Student: The binder is a 125-residue nanobody, and the target is mannosyl-glycoprotein endo-beta-N-acetylglucosaminidase from Actinomycetes, perhaps just one domain of it. Each chain is numbered sequentially from its first residue.

Target sequence: MPDAAVPAAQCTLPGSGFTLTGEQITNARIIAQIALDRGLPQRAVVIALATAMQESRLRNIDYGDRDSLGLFQQRPSQGWGTPQQVQDPAYAAGKFYDHLVQVPDWPTRRLTDAAQIVQRSGFPEAYQKHEVMAVELAAALAHGDLACS

Starting nanobody: QVQLVESGGGSVQAGGSLRLSCAASGSVSSFSAIGWFRQAPGKEREGVAALKLLFDDTYYANSVKGRFTVSLDNAKNTVYLQMNSLKPEDTALYYCAALRKLRGGETSRDNDIYWGQGTQVTVSA

The two are predicted to dock like this:
């Protein structure tokens, strides 16, 4: 059954208490699916979700820091793709994973260190606060049973 | 061009407080982020605290968490850094910096980062 139905207005993760909109969940599902399609471990999804939450609040935004755009705030001027490509959630997740797998020891590194190597942000520790939410969300997505009100 | 002007630096004894101000010549609504960096002699510039204006979020370096507070006065286009419980290690030149916000139709330019001239903070033992 295609799961194209938009989730309800809000979902709450029971452990962290974090609340997600249908837009955020739709994007999170795309991020998780791209990792699955590439045979990447669950740790990749966790890092990607935490990164996108920090960068865009899991929204596919058309604005940002300088020319940064989309879920991962990727910059066309820095070789991430065209403005259109980096605002395609599947493309953006794919480019994130392309870089993540090049990070030495990325499955065992601290989340924020792996994300920072990929993103090269001015705030290297900013990703770490999202890890608990990202672990919980990735697990919920893997079971295919995320329930929303 | 946007100008950022820092003020409020000075000398203080350890344990003391200072408040830095960064006045922007244009509307802060044009920024995606604005915050504070510092550079001690012989060290690289490091981020201290910032406002992520896109999502009303804040960032603090671990070394200043709990002691420093960044805030914004929209009406005055001014960002503040309240520095409490100052330590000699906080001695540095403090810079205000801002990132230009762009929409998806706009072209990025090399100088979409704005920097102030800096204000000196000296904390004596």
């Amino acid at each position: 059954m295609p799961d194209a139905a938009v989730p309800a207005a809000q979902c709450t993760l029971p452990g962290s208490g974090f609340t997600l909109t249908g837009e955020q969940i739709t994007n999170a599902r795309i991020i998780a699916q791209i990792a699955l399609d590439r045979g990447l471990p669950q740790r990749a999804v966790v890092i990607a979700l935490a990164t996108a939450m920090q960068e865009s609040r899991l929204r596919n935004i058309d604005y940002g820091d300088r020319d940064s755009l989309g879920l991962f705030q990727q910059r066309p001027s820095q070789g991430w793709g065209t403005p259109q490509q980096v605002q395609d959630p599947a493309y953006a997740a794919g480019k994130f994973y392309d870089h993540l797998v090049q990070v030495p020891d990325w499955p065992t590194r601290r989340l924020t260190d792996a994300a920072q190597i990929v993103q090269r942000s001015g705030f290297p520790e900013a990703y770490q606060k999202h890890e608990v939410m990202a672990v919980e969300l990735a697990a919920a997505l893997a079971h295919g049973d995320l329930a929303c009100s | 061009q946007v100008q950022l002007v820092e003020s409020g630096g000075g000398s203080v004894q350890a344990g003391g407080s200072l408040r830095l101000s960064c006045a922007a010549s244009g509307s802060v609504s044009s920024f995606s982020a604005i915050g504070w960096f510092r550079q001690a002699p012989g060290k690289e510039r490091e981020g201290v605290a910032a406002l992520k204006l896109l999502f009303d979020d804040t960032y603090y370096a671990n070394s200043v968490k709990g002691r420093f507070t960044v805030s914004l006065d929209n009406a005055k286009n001014t960002v503040y850094l309240q520095m409490n419980s100052l330590k000699p290690e906080d001695t540095a030149l403090y810079y205000c910096a801002a990132l230009r916000k762009l929409r998806g139709g706009e072209t990025s330019r090399d100088n979409d980062i704005y920097w102030g001239q800096g204000t000196q903070v000296t904390v004596s033992a």

Where does the nanobody sit?

Tutor: On a mixed patch of the target: the strand Tyr63-Gly64-Asp65, the loop residues Asp62, Arg66 and Asp67 beside it, and two flanks, one around Arg57 and one around Phe123. The binder's CDR3 runs along target residues 62 to 67. There Arg100, Leu102 and Gly104 make backbone-to-backbone hydrogen bonds, and Arg103 forms a salt bridge with the target's Asp62. CDR2 spans both flanks, and CDR1 adds Ser32 at the target's Asp65. Both the structures and the verdicts we discuss are a prediction model's reading of the interface; none of it is a laboratory result.

Student: The starting design is the first incumbent. Take L99R, in CDR3. Leu99 rests against the target's Asp65 and Arg66. What does a long, positive side chain do there?

Tutor: Predicted binding is much weaker, so the incumbent stays. The model finds no placement it trusts, which leaves no new contacts to read. One possible cost is a positive charge set near the target's Arg66.

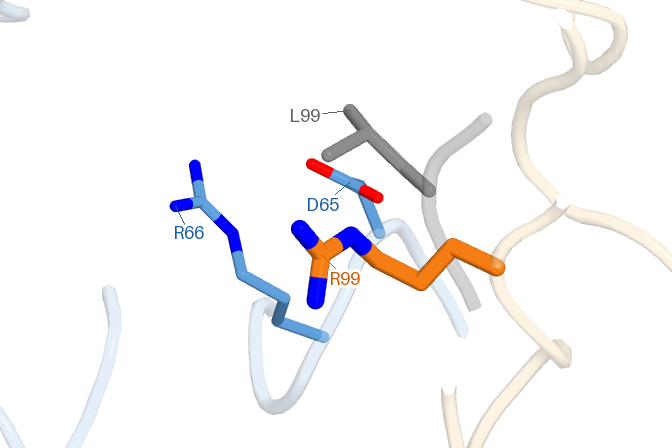
L99R, with the old side chain in gray, the new one in orange, and the target's Asp65 and Arg66 in blue. Dashes in these pictures mark polar contacts in a single prediction; the text counts only contacts that most of the models share.

Student: Next is I113E, late in CDR3. Ile113 lies against the target's Arg66. What if it becomes acidic?

Tutor: This candidate outperforms the incumbent in silico and replaces it. Glu113 now forms a salt bridge with the target's Arg66, and the binder's Lys101 settles against the target's Tyr63. The likely reason is charge: a negative group suits Arg66 better than a greasy one.

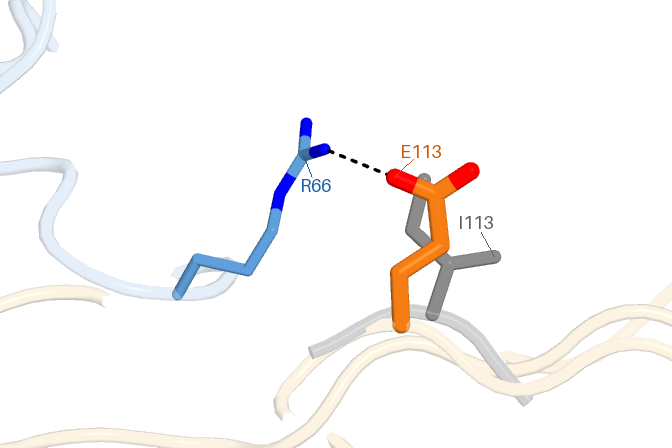
I113E beside the target's Arg66.

Student: With Glu113 in place, consider S32Y in CDR1. Ser32 is small, and it both touches and hydrogen-bonds to the target's Asp65. Would a large aromatic ring do more?

Tutor: It is far less likely to bind, by the model, and the edit is dropped. No dependable placement emerges, so the new ring's contacts are unknown. Tyr also carries a hydroxyl, so size is the likelier problem.

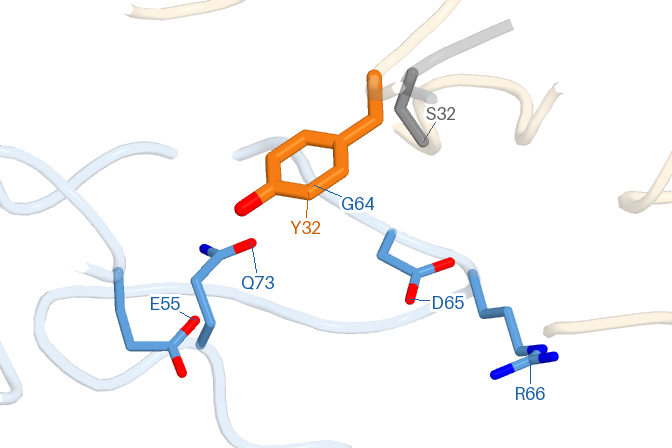
S32Y, with the target's Glu55, Gly64, Asp65, Arg66 and Gln73.

Student: K101T shortens a CDR3 side chain and removes its charge. In the incumbent, Lys101 lies on the target's Tyr63. What follows?

Tutor: Predicted affinity is lower, and the incumbent holds. Thr101 only grazes the target's Tyr63, Gly64 and Arg66. Binder Leu102 gains a backbone-to-backbone hydrogen bond with Arg66, but binder Asn62 loses its contact with the target's Glu125. The shorter side chain probably gives up useful reach over Tyr63.

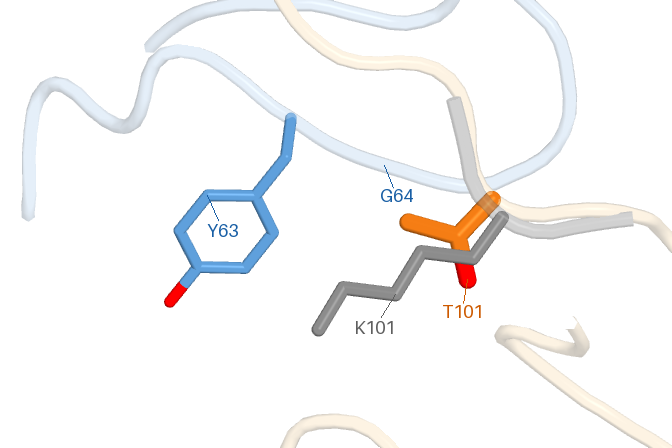
K101T, with the target's Tyr63 and Gly64.

Student: G105I puts a branched, greasy side chain at a CDR3 glycine that only brushes the target's Leu69 and Pro83. Is there room?

Tutor: Apparently not: the candidate underperforms the incumbent by a wide margin in silico and is set aside. The model offers no pose worth interpreting. Added bulk where there was no side chain is the simplest explanation, though an unproven one.

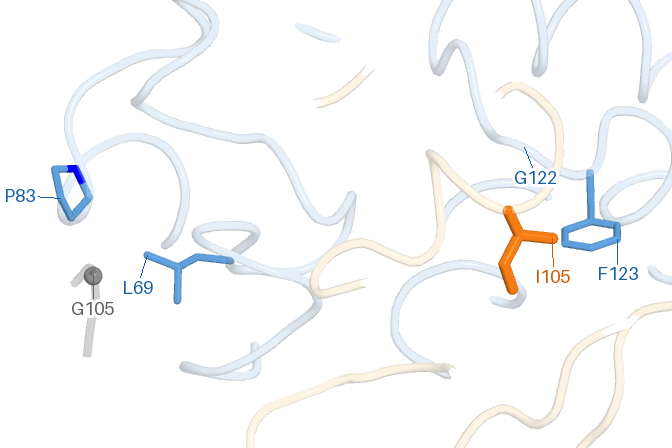
G105I laid onto the earlier design's pose, with the target's Leu69, Pro83, Gly122 and Phe123.

Student: One residue earlier, G104H gives Gly104 a polar ring. Gly104 holds the target's Asp62 through a backbone-to-backbone hydrogen bond. Does the ring add anything?

Tutor: Predicted affinity is essentially unchanged, so the incumbent is kept. His104 retains the bond to Asp62, touches the target's Leu69 and Pro83, and hydrogen-bonds to Gln87. Meanwhile binder Ser108 loses its contact with Asp67. Perhaps the gains and the loss roughly cancel.

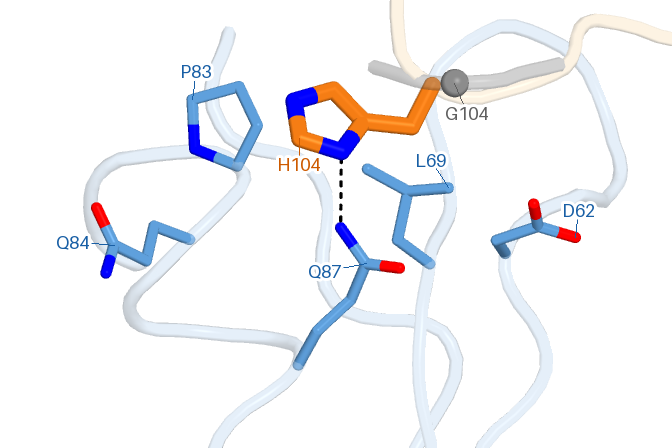
G104H, with the target's Asp62, Leu69, Pro83, Gln84 and Gln87.

Student: Now S108Y. Ser108, in CDR3, sits against the target's Asp67. What would Tyr do?

Tutor: Predicted binding is much weaker, and Ser108 remains. Tyr108 itself does engage the target, touching Arg66 and Asp67 and hydrogen-bonding to Arg66. Elsewhere in CDR3, though, Arg100 loses its backbone-to-backbone bond with Arg66, Lys101 leaves Tyr63, and Asp112 leaves Arg66. The larger side chain may push the loop out of place.

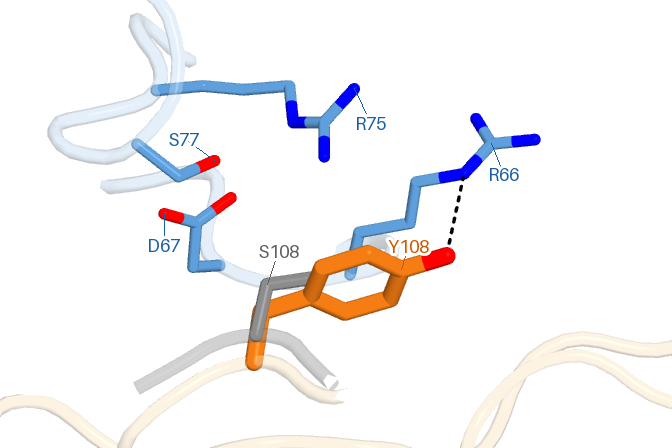
S108Y, with the target's Arg66, Asp67, Arg75 and Ser77.

Student: In CDR2, F55P swaps an aromatic ring for a compact, rigid residue. Phe55 covers the target's Ser56 and Arg57. How does that fare?

Tutor: The model rates it far less likely to bind, so Phe55 stays. It gives no reliable pose for Pro55. Losing the broad aromatic surface is a reasonable suspect, and proline's rigidity may contribute.

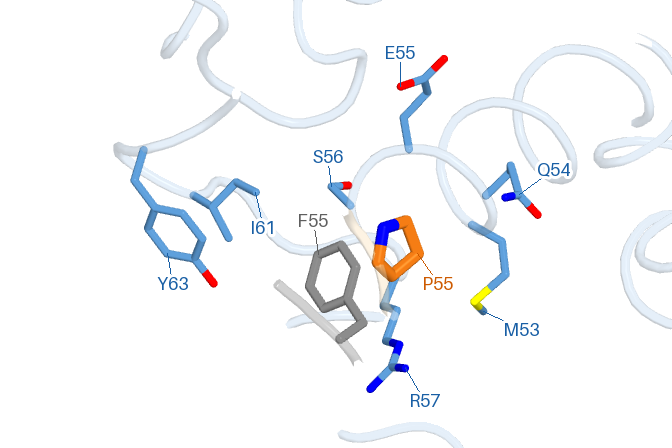
F55P, with the target's Met53, Gln54, Glu55, Ser56, Arg57, Ile61 and Tyr63.

Student: Next door, L54A trims Leu54, which rests on the target's Tyr63 and Gly64. How much does that side chain matter?

Tutor: Enough that predicted affinity is lower without it, and the incumbent remains. Ala54 still touches Tyr63 but no longer Gly64. A smaller nonpolar side chain simply covers less of the target, which probably accounts for the drop.

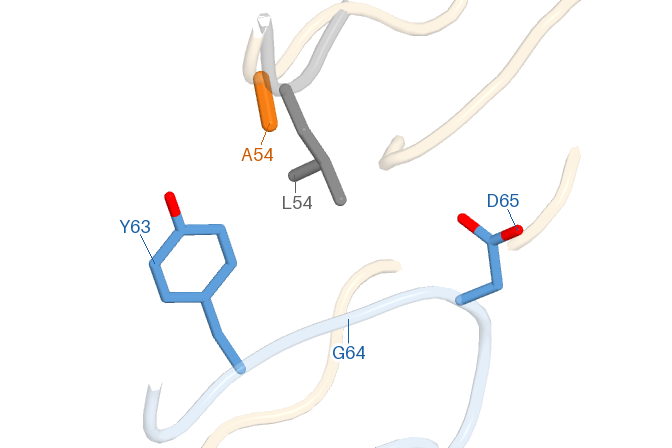
L54A, with the target's Tyr63, Gly64 and Asp65.

Student: L99R comes up again, this time with Glu113 present. Leu99 still lies on the target's Asp65 and Arg66. Does the background matter?

Tutor: It does: this time the candidate is more likely to bind, by the model, and becomes the incumbent. Arg99 forms a salt bridge with the target's Asp65, though it also lies close to the like-charged Arg66. Binder Phe37 reaches Gly122 and Phe123; Lys52 gives up its salt bridge with Asp65 and lies on Phe123; Tyr59 releases Gln54. Glu113 is the only difference between the two backgrounds, and its negative charge may offset the crowding of positive ones.

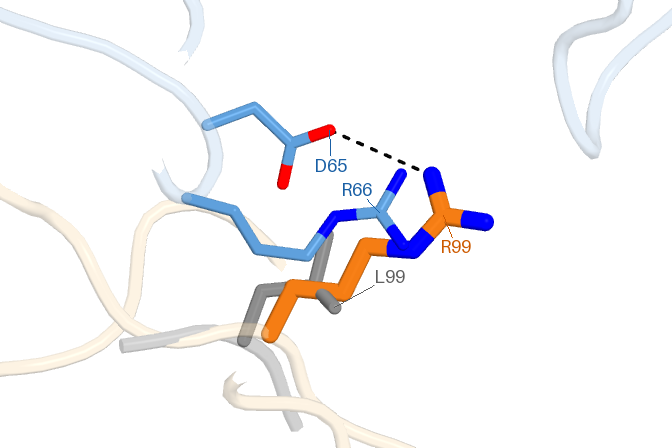
L99R in the Glu113 background, with the target's Asp65 and Arg66.

Student: On this new incumbent, S108P replaces the serine at the target's Asp67 with proline. Does a smaller change than Tyr pass?

Tutor: No, predicted affinity falls sharply, and the edit is rejected. Pro108 still touches Asp67. Farther away, Phe37 and Lys52 lose the Phe123 flank, while Phe55 gains Ile61 and Tyr59 regains Gln54. Proline may restrict the loop's shape, but the contacts alone don't explain so large a drop.

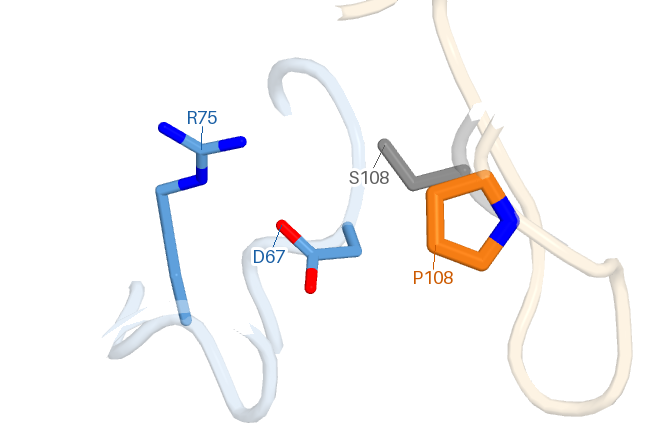
S108P, with the target's Asp67 and Arg75.

Student: N111Y is also in CDR3. Asn111 makes only slight contact with the target's Arg66. Could an aromatic ring find more to hold?

Tutor: In silico it badly underperforms the incumbent, which stands. Tyr111 finds no lasting contact with the target. Phe37 also leaves Gly122 and Phe123, and Tyr59 loses its hydrogen bond to the backbone of Glu125. Bulk may disturb the binder's arrangement, but the contacts don't show how.

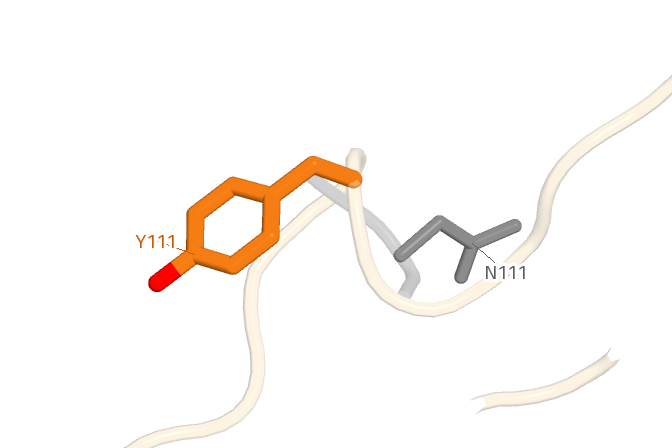
N111Y, with the old binder laid onto the new pose; no target residue is close enough to be drawn.

Student: Back to position 101 with K101Y. In this incumbent Lys101 barely meets the target's Tyr63 and Gly64. Would ring against ring be better?

Tutor: Predicted binding is much weaker, so Lys101 is retained. Tyr101 does lie against Tyr63, so local contact doesn't explain the result. Both replacements tried here remove the positive charge, which may be part of what Lys101 offers.

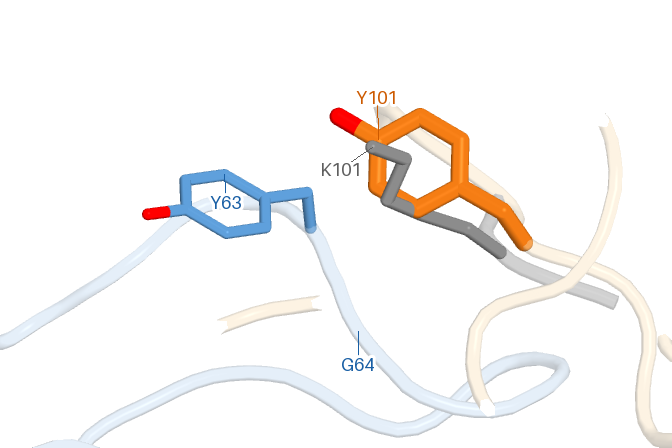
K101Y, with the target's Tyr63 and Gly64.

Student: F55M keeps position 55 nonpolar but flexible. Phe55 still covers the target's Ser56 and Arg57. Is grease enough?

Tutor: Not by this prediction, which makes the candidate far less likely to bind; Phe55 is kept. Met55 touches the same two residues, and its backbone hydrogen-bonds to Arg57. However, binder Asp57 loses its salt bridge with that arginine. As with Pro55, the aromatic ring is gone, and that may be what matters.

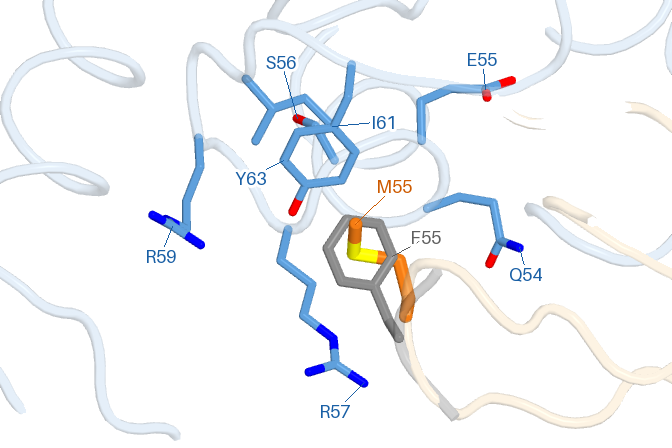
F55M, with the target's Gln54, Glu55, Ser56, Arg57, Arg59, Ile61 and Tyr63.

Student: That leads to D57S. The binder's Asp57 forms salt bridges with the target's Arg57 and Lys129. What if its charge goes?

Tutor: Predicted affinity is far lower, and the incumbent survives. The model has no confident arrangement to show for Ser57. Serine is polar but uncharged, so it cannot replace those salt bridges, the probable source of the loss.

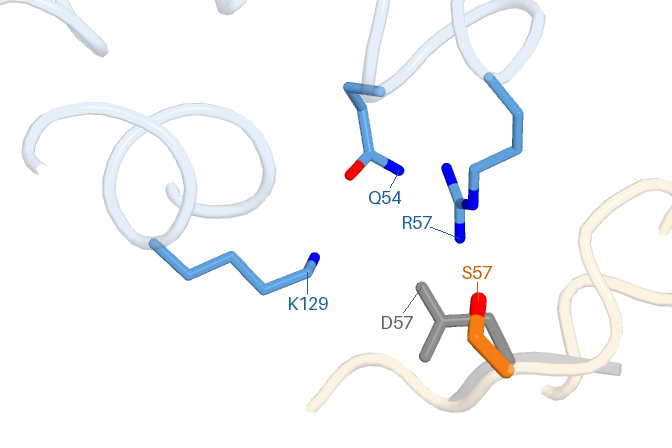
D57S laid onto the earlier design's pose, with the target's Gln54, Arg57 and Lys129.

Student: Position 32 again, now S32G. Ser32 touches and hydrogen-bonds to the target's Asp65. What if the side chain is removed?

Tutor: The candidate is less likely to bind, by the model, so Ser32 stays. Gly32 scarcely meets Asp65. Tyr59 regains Gln54, but Phe37 and Lys52 lose the Phe123 flank. Glycine has no hydroxyl to hydrogen-bond with Asp65, which plausibly contributes.

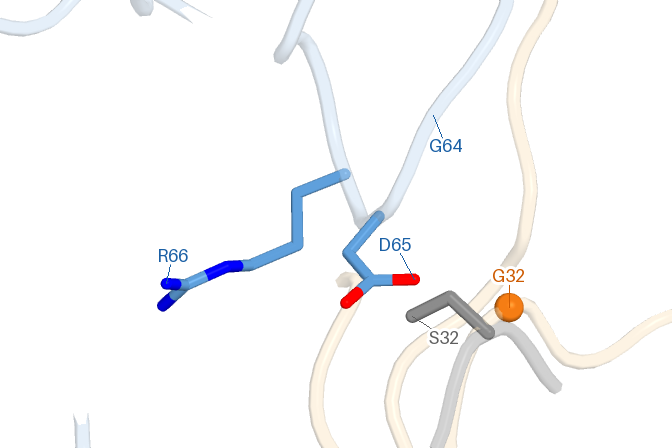
S32G, with the target's Gly64, Asp65 and Arg66.

Student: Y59F removes just one hydroxyl in CDR2. Tyr59 covers the target's Phe123, Glu125 and Ala126, and hydrogen-bonds to the backbone of Glu125. Is the ring sufficient?

Tutor: Predicted binding is weaker, and the edit is not adopted. Phe59 lies on Gln54, Phe123 and Ala126, without the bond to Glu125. Phe55 gains Ile61, while Phe37 and Lys52 again leave Phe123's side. The missing hydroxyl is the likeliest cause.

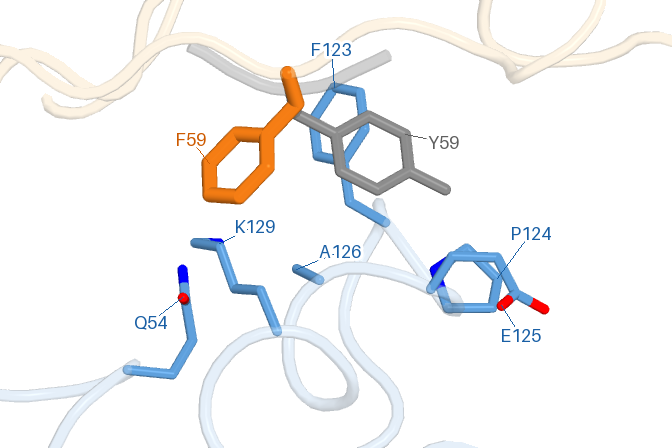
Y59F, with the target's Gln54, Phe123, Pro124, Glu125, Ala126 and Lys129.

Student: Finally, K52L in CDR2. Lys52 now lies on the target's Phe123, its earlier salt bridge with Asp65 gone. Does a nonpolar side chain suit it?

Tutor: Yes, predicted affinity is higher, and the edit is carried forward. Leu52 touches the same Phe123. A nonpolar side chain is probably a better match for that aromatic surface than a charged one.

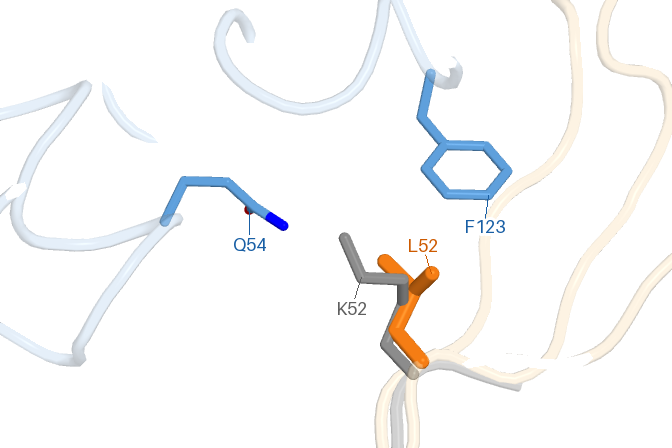
K52L, with the target's Gln54 and Phe123.

Student: So which design finishes best?

Tutor: The one carrying I113E + L99R + K52L, whose predicted affinity is far higher than the starting design's.

Best design: QVQLVESGGGSVQAGGSLRLSCAASGSVSSFSAIGWFRQAPGKEREGVAALLLLFDDTYYANSVKGRFTVSLDNAKNTVYLQMNSLKPEDTALYYCAARRKLRGGETSRDNDEYWGQGTQVTVSA

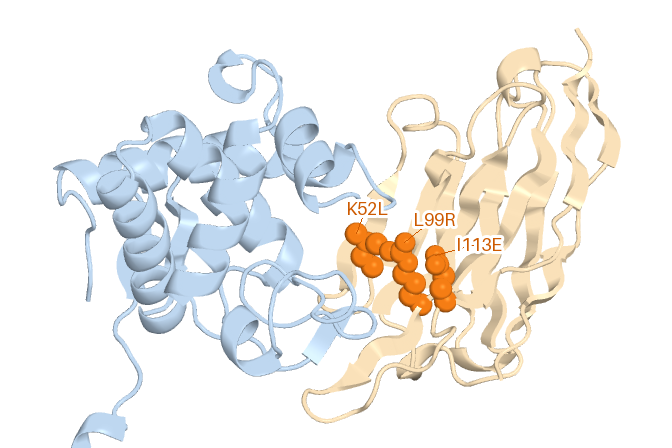
The whole final complex, target in pale blue and binder in pale orange, with the side chains that differ from the start as orange spheres.

Student: What does this target want from a binder?

Tutor: The predictions favor matching its charges one by one. At Arg66, acidic Glu113 helps; at Asp65, Arg99 helps once Glu113 is present, but not before. Asp57 should stay acidic to face the target's Arg57 and Lys129. Arg103 pairs with Asp62, though no replacement was tried.

Around Phe123, they favor nonpolar Leu52, at least with Arg99 in place, and a Tyr at 59 that keeps its hydroxyl. Leu54 should keep its size over Tyr63 and Gly64, and Phe55 its aromatic ring near Arg57. Lys101 is best left alone, though the reason is less clear.

In CDR1, position 32 wants a small side chain that can hydrogen-bond to Asp65: Gly does worse, Tyr much worse. Avoid bulk at 105 and 111, and both Tyr and Pro at 108. Position 104 tolerates His without benefit. Above all, a new contact is no guarantee: Tyr108 and Tyr101 both touch the target, yet both are predicted to weaken binding.